Reshaping a nanobody against a multiubiquitin domain protein

The starting design is a 125-residue nanobody that sits against its target, a multiubiquitin domain-containing protein from Actinomycetota, mainly through its CDR1 and CDR3 loops.

The target sequence, which may be just one domain of the protein: MENEKPGKGNDKPGSPGGGNGPKPVTIFVNTIAHQVAKDDISYEDVVHLAYPEGHGGQNPGYTVLYERANGNKAGSLGPGQSVKAKDGMIFDVTPTNLS

The starting nanobody: QVQLVESGGGLVQAGGSLRLSCAASGRTSSILITGWFRQAPGKEREFVAAINLADGNTYYADSVKGRFTISRDNAKNTVYLQMNSLKPEDTAVYYCAALVYISTDTPSPNPYYYWGQGTQVTVSS

The predicted pose of the binder on its target:
């Protein structure tokens, strides 16, 4: 527990390759768990996780709703927007066009 | 968004070496896994190597173990594939690809969303 630092960078391929890597967190998209970076996650990223083959073709609209694990913050994402991914966040992604 | 650009391909004699680079741009902080795939004409795209950028773990196809090494430079948002002891059967277009989530099926091309345009590697006998 107190020795949590040594695991990263153990591949030791060389000094220039040893920079800080991304830190994953668990989120849920349409009930499916995903590990994503603890960093901004965009509308487009979340839609891709929900519908990797697309839904309704070229650029259909989606409603993206999210809530945090603590339950008190909820919000939505539109195209071009992002939110910081945090452990336990829940995303609900549904097509809005012609639905 | 995320763009991937491969470089370093070319013509090399059997037994030679090449180093491929996969430069990422855009929202690179979303990338957790970078992989290399290759496709020869008339064949399915096949897994070559992958690296988990969070923990540094590497994965290799059996056909390249001991000859190819995948590595990363997180500061440059670049992943490298060092290819040694090249054989004519290594001739293919090499693609880098990225996952924005951790997949248990890293060797399959199906989960990968972001793809580069490819770089040709030709190994003459």
């Amino acid at each position: 527990m107190e020795n949590e630092k040594p695991g990263k960078g153990n591949d030791k391929p060389g000094s220039p390759g040893g920079g800080n890597g991304p830190k994953p967190v668990t989120i849920f998209v349409n009930t499916i768990a995903h590990q994503v970076a603890k960093d901004d996650i965009s509308y487009e990223d979340v839609v891709h996780l929900a519908y990797p083959e697309g839904h309704g073709g070229q650029n259909p609209g989606y409603t993206v709703l999210y809530e945090r694990a603590n339950g008190n913050k909820a919000g939505s994402l539109g195209p071009g927007q992002s939110v910081k991914a945090k452990d336990g966040m829940i995303f609900d992604v549904t097509p809005t066009n012609l639905s | 968004q995320v763009q991937l650009v491969e470089s370093g391909g070319g013509l090399v004699q059997a037994g030679g070496s090449l180093r491929l680079s996969c430069a990422a741009s855009g929202r690179t902080s979303s990338i957790l896994i970078t992989g290399w795939f290759r496709q020869a004409p008339g064949k399915e795209r096949e897994f070559v190597a992958a690296i988990n950028l969070a923990d540094g773990n590497t994965y290799y196809a059996d056909s390249v173990k001991g000859r190819f090494t995948i590595s990363r430079d997180n500061a440059k948002n670049t992943v490298y594939l060092q290819m040694n002891s090249l054989k004519p059967e290594d001739t293919a277009v090499y693609y880098c690809a990225a996952l924005v989530y951790i997949s248990t099926d890293t060797p399959s091309p199906n989960p990968y969303y972001y793809w580069g345009q490819g770089t040709q590697v030709t190994v003459s006998s």

Numbering runs sequentially along each chain and follows no antibody scheme. In CDR1, Arg27 forms a salt bridge with the target's Asp45, Ser29 hydrogen-bonds to its Asp39, and Leu32 rests on its Pro22, Val36 and Ala37. CDR2 also leans on that proline. In CDR3, Ile102 pairs backbone to backbone with the target's strand residue Gln35, while Tyr101, Tyr113 and Tyr114 meet its helical residues Leu49, His48 and Asp45, respectively.

Every structure and outcome here is computed by prediction, and none is measured in an assay. Each step alters the best design so far, the incumbent, and is compared with it.

What happens with tyrosine in place of Leu32 in CDR1? It is predicted to destabilize the complex severely. Leucine lies against the target's Pro22, Val36 and Ala37, whereas the tyrosine variant has no reliable placement. A rigid ring with a polar tip may fit this nonpolar patch poorly.

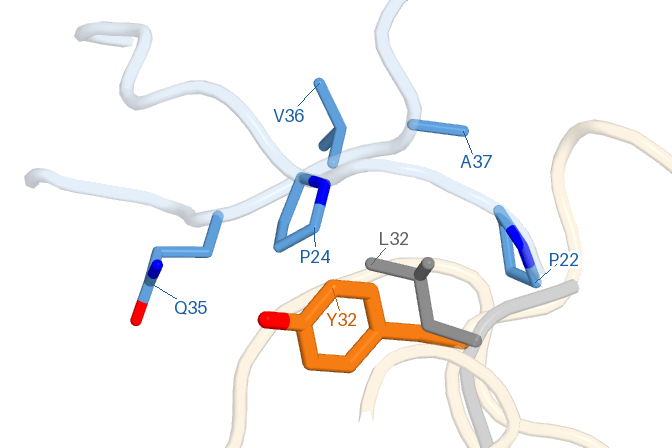
Tyrosine in place of Leu32, laid onto the earlier pose, with the old side chain gray, the new one orange and the target's Pro22, Pro24, Gln35, Val36 and Ala37 blue. Dashes in these pictures mark polar contacts in a single prediction; the text counts only contacts that most of the models share.

How about methionine in place of Leu32? Computed binding goes up, and this design becomes the incumbent. The nanobody shifts, and methionine keeps leucine's partners while also reaching the target's Gln35. A flexible, unbranched hydrophobic chain probably follows this surface better than either leucine or tyrosine.

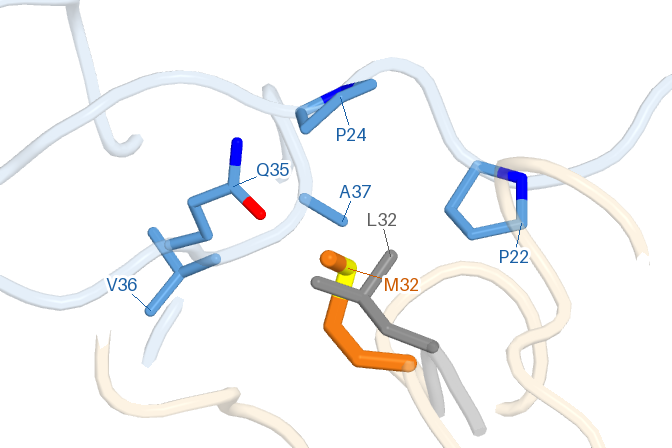
Methionine in place of Leu32, with the target's Pro22, Pro24, Gln35, Val36 and Ala37.

Does histidine in place of Leu53 in CDR2 make a difference? Predicted binding holds level, so leucine stays. Although the pose moves, both side chains lie against the target's Pro22. A ring can apparently cover this proline about as well as an aliphatic chain.

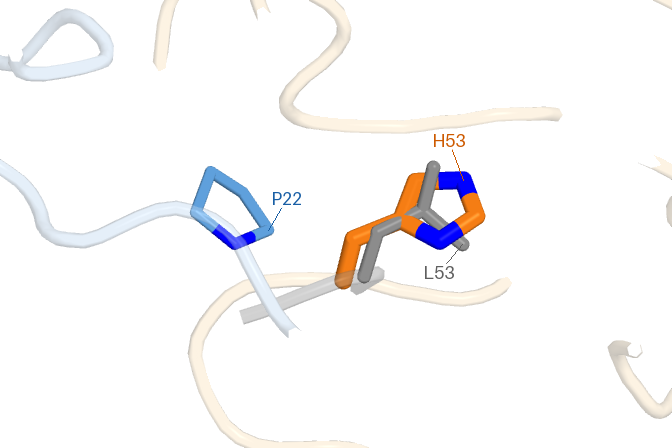
Histidine in place of Leu53 near the target's Pro22, with the old binder laid onto the new pose.

What comes of threonine in place of Ser30 in CDR1, together with glutamine in place of Tyr112 in CDR3? The pair is expected to make a much weaker binder. Ser30's hydrogen bond to the backbone of the target's Asp40 disappears, and threonine finds no lasting partner. The nanobody sits differently, with position 112 trading a faint contact with the target's His48 for one with its Ile90. Either substitution, or both, could be responsible.

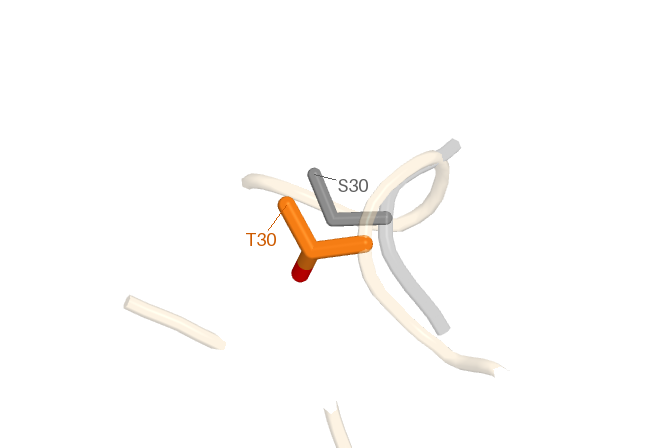
Threonine in place of Ser30, with the old binder laid onto the new pose and no target residue near enough to draw.

What does methionine in place of Ser29 in CDR1 do? Computed binding goes down. Serine hydrogen-bonds to the target's Asp39, while methionine only grazes that residue, Ala37 and the loop from Asn20 to Pro22. In the shifted pose, the binder's Thr104 and Asp105 gain hydrogen bonds to the backbone of the target's Ala33. These seem not to compensate for putting a nonpolar chain beside a carboxylate.

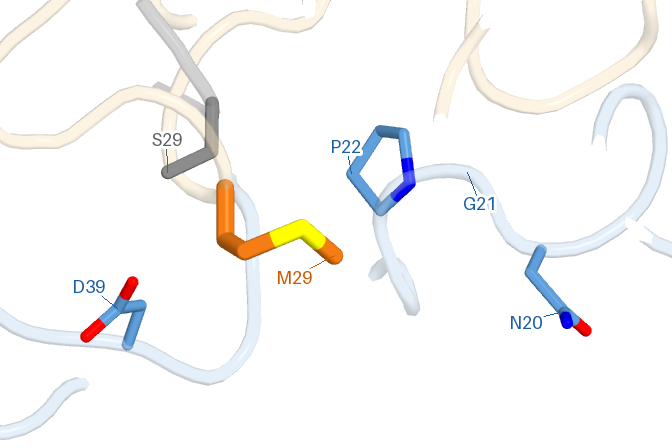
Methionine in place of Ser29, with the target's Asn20, Gly21, Pro22 and Asp39.

And valine in place of Pro111 in CDR3? The predicted stability of the complex is about the same, and proline remains. Proline brushes the target's His48, Pro52 and Glu53, and valine, after a shift in pose, brushes only His48. Such light contacts probably contribute little.

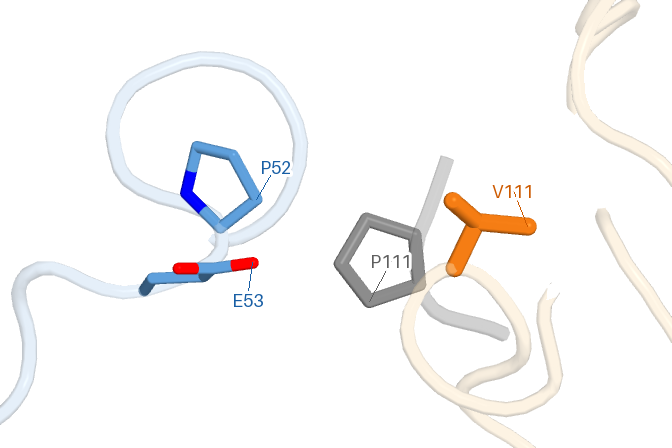
Valine in place of Pro111, with the target's Pro52 and Glu53.

How does the design fare with lysine in place of Ser29 and leucine in place of Tyr113? Together they are predicted to stabilize the complex, and both enter the incumbent. The pose adjusts, and lysine lies against the target's Asp39 where serine made a hydrogen bond. Its positive charge plausibly suits that acidic residue, though no salt bridge appears. In CDR3, leucine keeps tyrosine's contact with the target's His48 and adds Glu44. The gain cannot be assigned to either substitution alone.

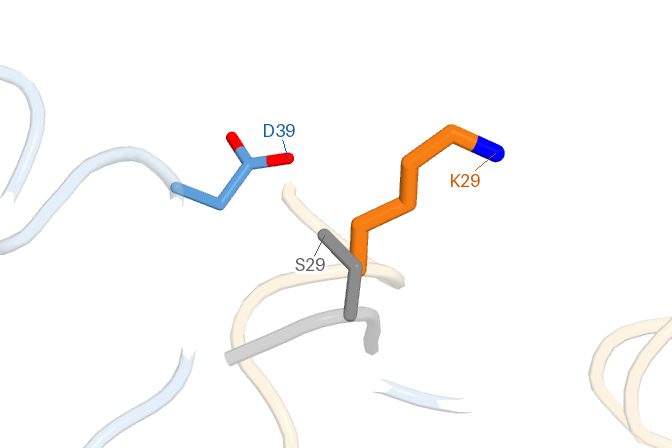
Lysine in place of Ser29, with the target's Asp39.

Does serine in place of Asn110 in CDR3 change anything? Computed binding scarcely moves, so the incumbent stands. Both residues hydrogen-bond to the target's His48 through their own backbone, which may explain why the side chain matters little. The framework's Arg72 gains a salt bridge to the target's Asp11, with no evident benefit.

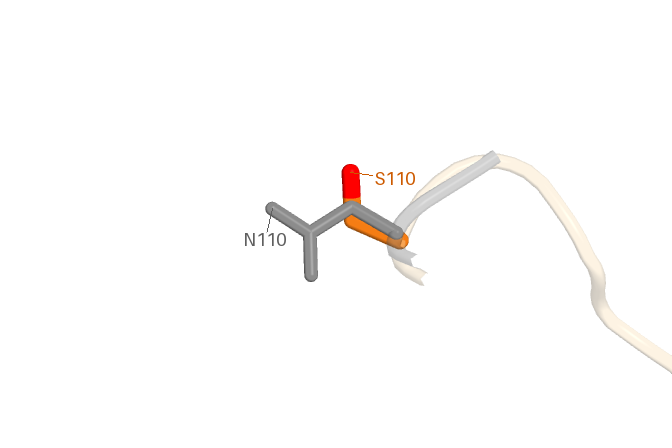
Serine in place of Asn110, with the old binder laid onto the new pose and no target residue within drawing range.

What about proline in place of Ile31 in CDR1? The result is expected to be a far weaker binder, and it has no dependable pose. Isoleucine only skims the target's Pro22, so lost contact hardly explains this. Proline restricts the backbone and removes an amide hydrogen, which may distort the loop between Ser30 and Met32.

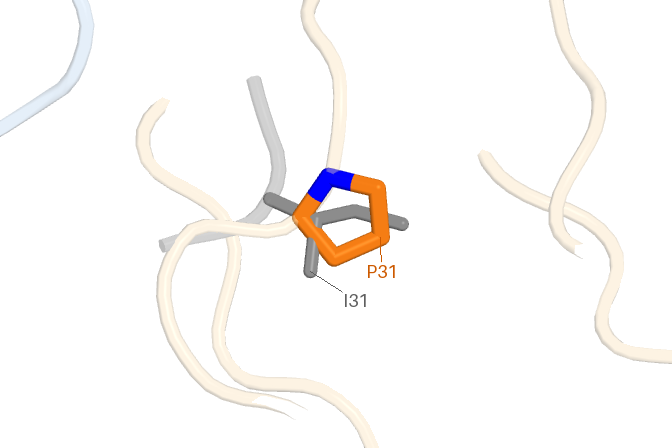
Proline in place of Ile31, laid onto the earlier pose, with no target residue close enough to show.

What follows from aspartate in place of Ser30 plus asparagine in place of Tyr114? Computed binding falls sharply, and no convincing pose emerges. In the incumbent, Ser30 hydrogen-bonds to the backbone of the target's Asp40, and Tyr114 in CDR3 to its Asp45. Aspartate may be repelled by this acidic area, and asparagine may be too short to stand in for tyrosine, but the effects cannot be separated.

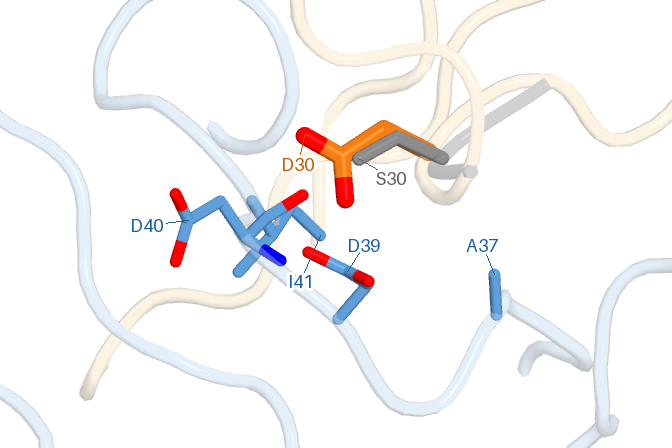
Aspartate in place of Ser30, laid onto the earlier pose, with the target's Ala37, Asp39, Asp40 and Ile41.

What is the effect of threonine in place of Tyr101 in CDR3? It is expected to give a stronger binder and takes over as the incumbent. Tyrosine rests on the target's His48 and Leu49. Threonine keeps Leu49, settles against His34, and hydrogen-bonds to both His34 and the backbone of Gln35. Elsewhere, the binder's Val100 meets the target's Leu49, and Arg27 gains a hydrogen bond to its Ser42. A small side chain with a hydroxyl and a methyl group seems to suit this junction of strand and helix.

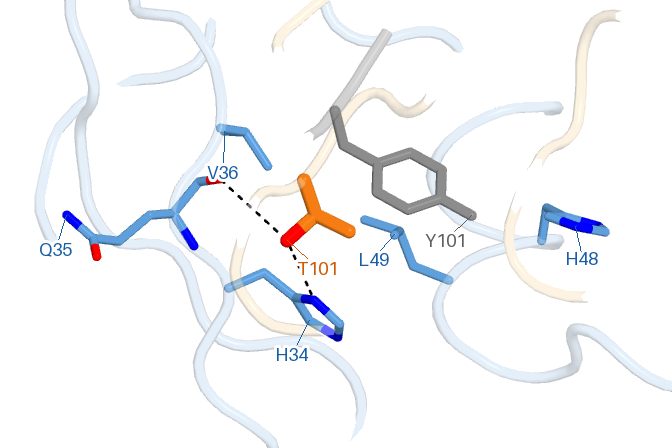
Threonine in place of Tyr101, with the target's His34, Gln35, Val36, His48 and Leu49.

How does tyrosine in place of Pro111 compare? Predicted binding is essentially unchanged, and proline is kept. In this incumbent, proline's backbone hydrogen-bonds to the target's His48. Tyrosine instead lies on the target's Pro52, while the framework's Arg72 loses contact with its Gly17. The gains and losses may roughly cancel.

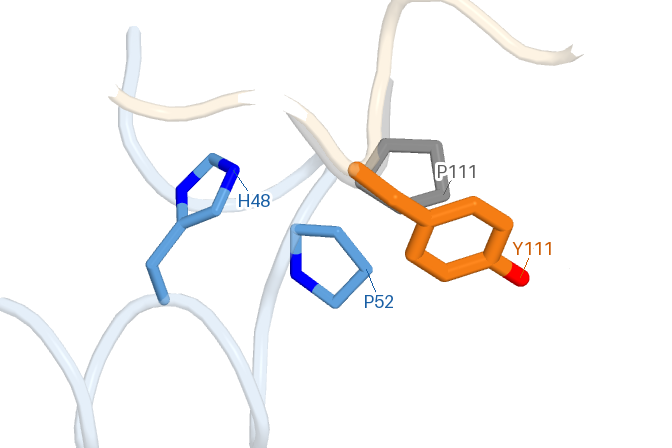
Tyrosine in place of Pro111, with the target's His48 and Pro52.

What does arginine in place of Ser108 in CDR3 bring? The complex is predicted to be about as stable as before, so the substitution is not adopted. Serine has no consistent partner, whereas arginine forms a salt bridge with the target's Glu53. The binder's Arg72 again leaves the target's Gly17. Salt bridges on flexible loops often yield little, because both charges already interact well with water.

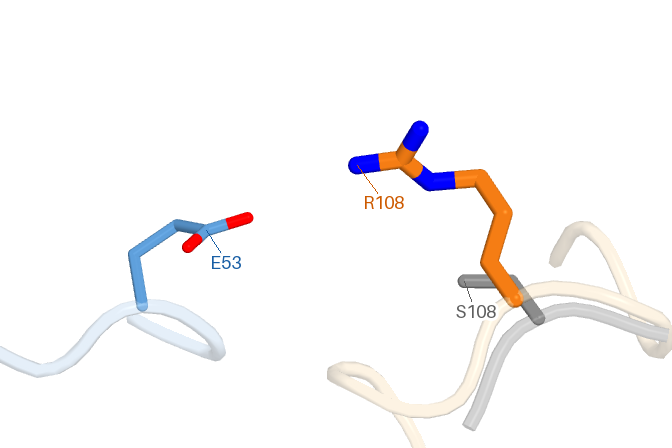
Arginine in place of Ser108, with the target's Glu53.

What if CDR3 carries threonine in place of Ser103 and serine in place of Asn110? Computed binding stays much the same, as does the incumbent. Ser103 lies against the target's His34 and hydrogen-bonds to the backbone of its Gln35, and threonine holds neither contact. Ser110 preserves asparagine's hydrogen bonds to the target's His48 and Glu53. The contacts of Ser103 thus look dispensable, at least in this pairing.

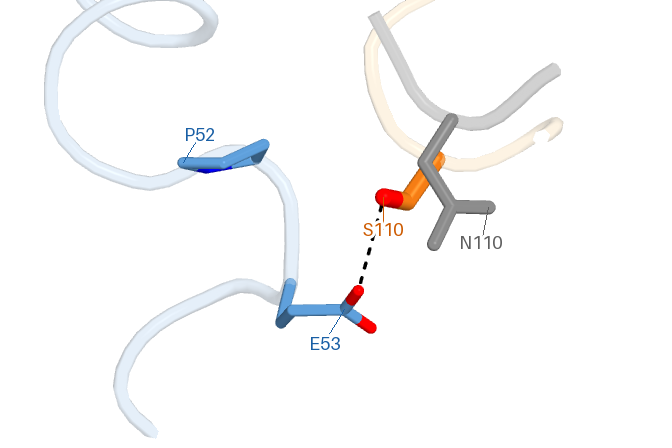
Serine in place of Asn110, with the target's Pro52 and Glu53.

What happens with tyrosine in place of Arg27 in CDR1? This is predicted to destabilize the complex greatly. Arginine's salt bridge to the target's Asp45 and hydrogen bond to its Ser42 give way to a glancing contact with Asp40. The binder's Ser30 also loses its hydrogen bond, and Arg72 leaves the target's Gly17 and Gly18, although Leu113 picks up its Asp45. The long, positive side chain appears to anchor the loop on this acidic surface.

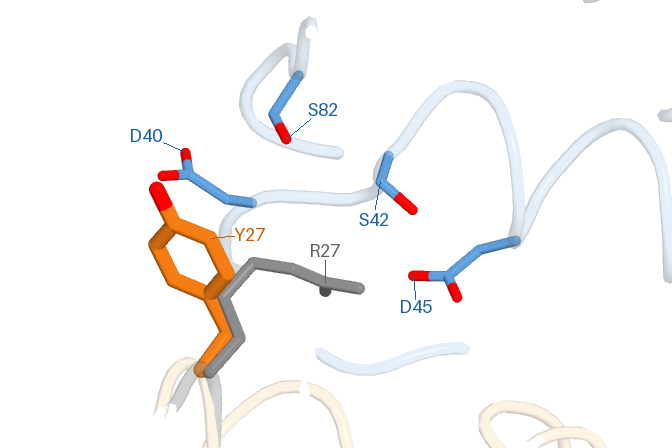
Tyrosine in place of Arg27, with the target's Asp40, Ser42, Asp45 and Ser82.

How do isoleucine in place of Ser30 and arginine in place of Ser108 work together? Computed binding drops steeply. Ser30's hydrogen bond to the backbone of the target's Asp40 cannot be made by an isoleucine side chain, and the variant has no trustworthy pose in which to look for new contacts. Arg108 alone made little difference, which implicates either isoleucine or the combination.

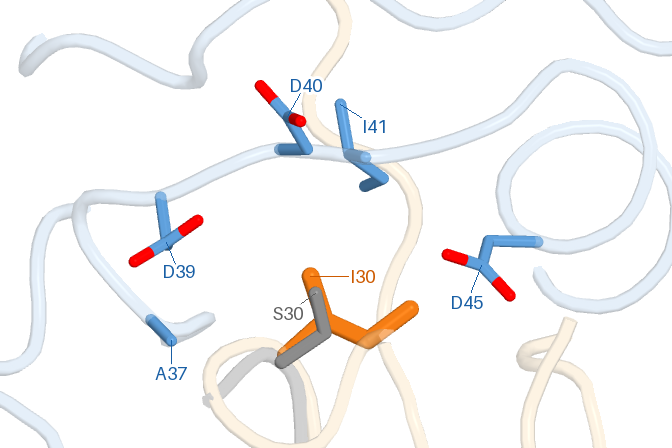
Isoleucine in place of Ser30, laid onto the earlier pose, with the target's Ala37, Asp39, Asp40, Ile41 and Asp45.

And serine in place of Lys29, paired with arginine in place of Ser108? This is expected to be a much weaker binder, with no credible placement on the target. Losing lysine's contact with the target's Asp39 may matter. Yet earlier designs settled onto the target with Ser29, so the surrounding substitutions probably play a part.

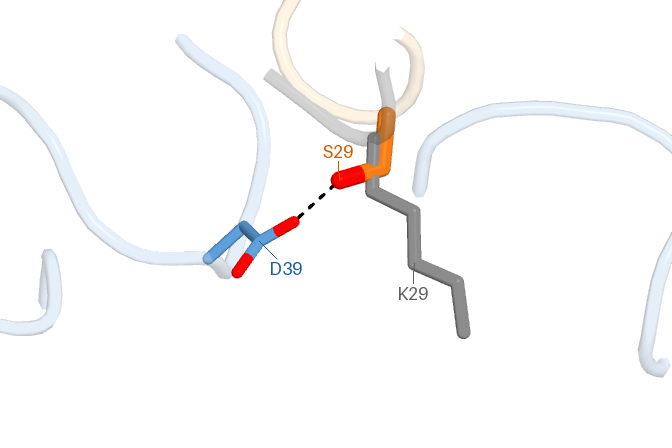
Serine in place of Lys29, with the target's Asp39.

What does isoleucine in place of Ser30 do by itself? Predicted binding is about even with the incumbent's, and serine stays. Isoleucine exchanges the hydrogen bond to the target's Asp40 backbone for nonpolar contact with its Ile41. The binder's Arg27 loses the target's Ser42, and Leu113 loses its Glu44. Ile30 and Arg108 are therefore each tolerated alone but not together, which the contacts do not explain. That also cautions against blaming Ser29 alone in the previous step.

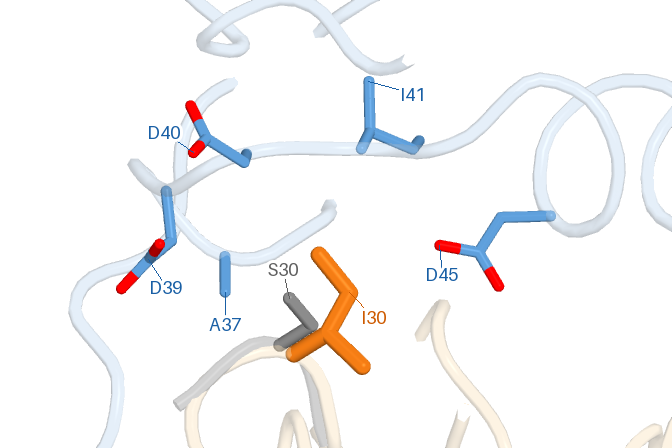
Isoleucine in place of Ser30, with the target's Ala37, Asp39, Asp40, Ile41 and Asp45.

The best design overall carries lysine in place of Ser29, methionine in place of Leu32, threonine in place of Tyr101 and leucine in place of Tyr113. It is expected to be a far stronger binder than the starting nanobody, and its interface is predicted with confidence.

Its sequence: QVQLVESGGGLVQAGGSLRLSCAASGRTKSIMITGWFRQAPGKEREFVAAINLADGNTYYADSVKGRFTISRDNAKNTVYLQMNSLKPEDTAVYYCAALVTISTDTPSPNPYLYWGQGTQVTVSS

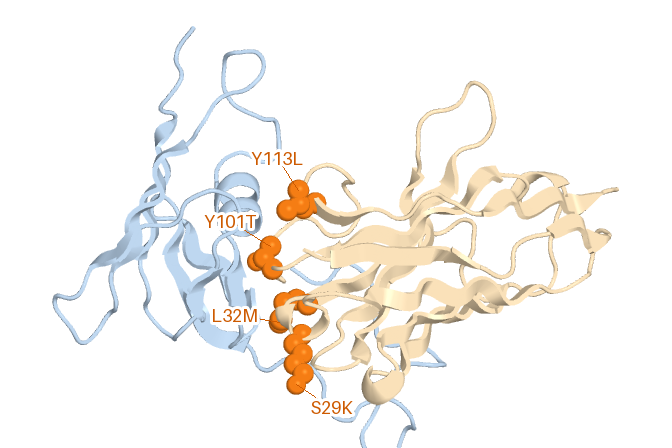
The whole final complex, with the target pale blue, the binder pale orange and the side chains that differ from the start as orange spheres.

Against this target, the predictions favor a CDR1 with positive charge facing the acidic surface: arginine at 27 for the target's Asp45 and Ser42, and lysine at 29 beside its Asp39. Position 32 does best with flexible, hydrophobic methionine over the target's Pro22, Pro24, Val36 and Ala37. Position 30 accepts a hydrogen-bonding serine or, as a lone substitution, a nonpolar isoleucine.

In CDR3, they favor small, polar threonine at 101, next to Ile102's backbone pairing with the target's Gln35. The best design also covers the target's helical residues with Val100, Leu113 and a hydrogen bond from Tyr114, and its framework residues Arg72 and Asn74 meet the target's glycine-rich loop, though none of these is tested alone. Lys29 and Leu113 are supported as a pair. Binder positions 53, 103, 108, 110 and 111 offer some freedom but no predicted gain from the substitutions tried.

The predictions argue against tyrosine at 27 or 32, methionine at 29 and proline at 31. They also disfavor the pairs Thr30 with Gln112, Asp30 with Asn114, and Arg108 with either Ile30 or Ser29, so substitutions that look harmless separately still need checking together.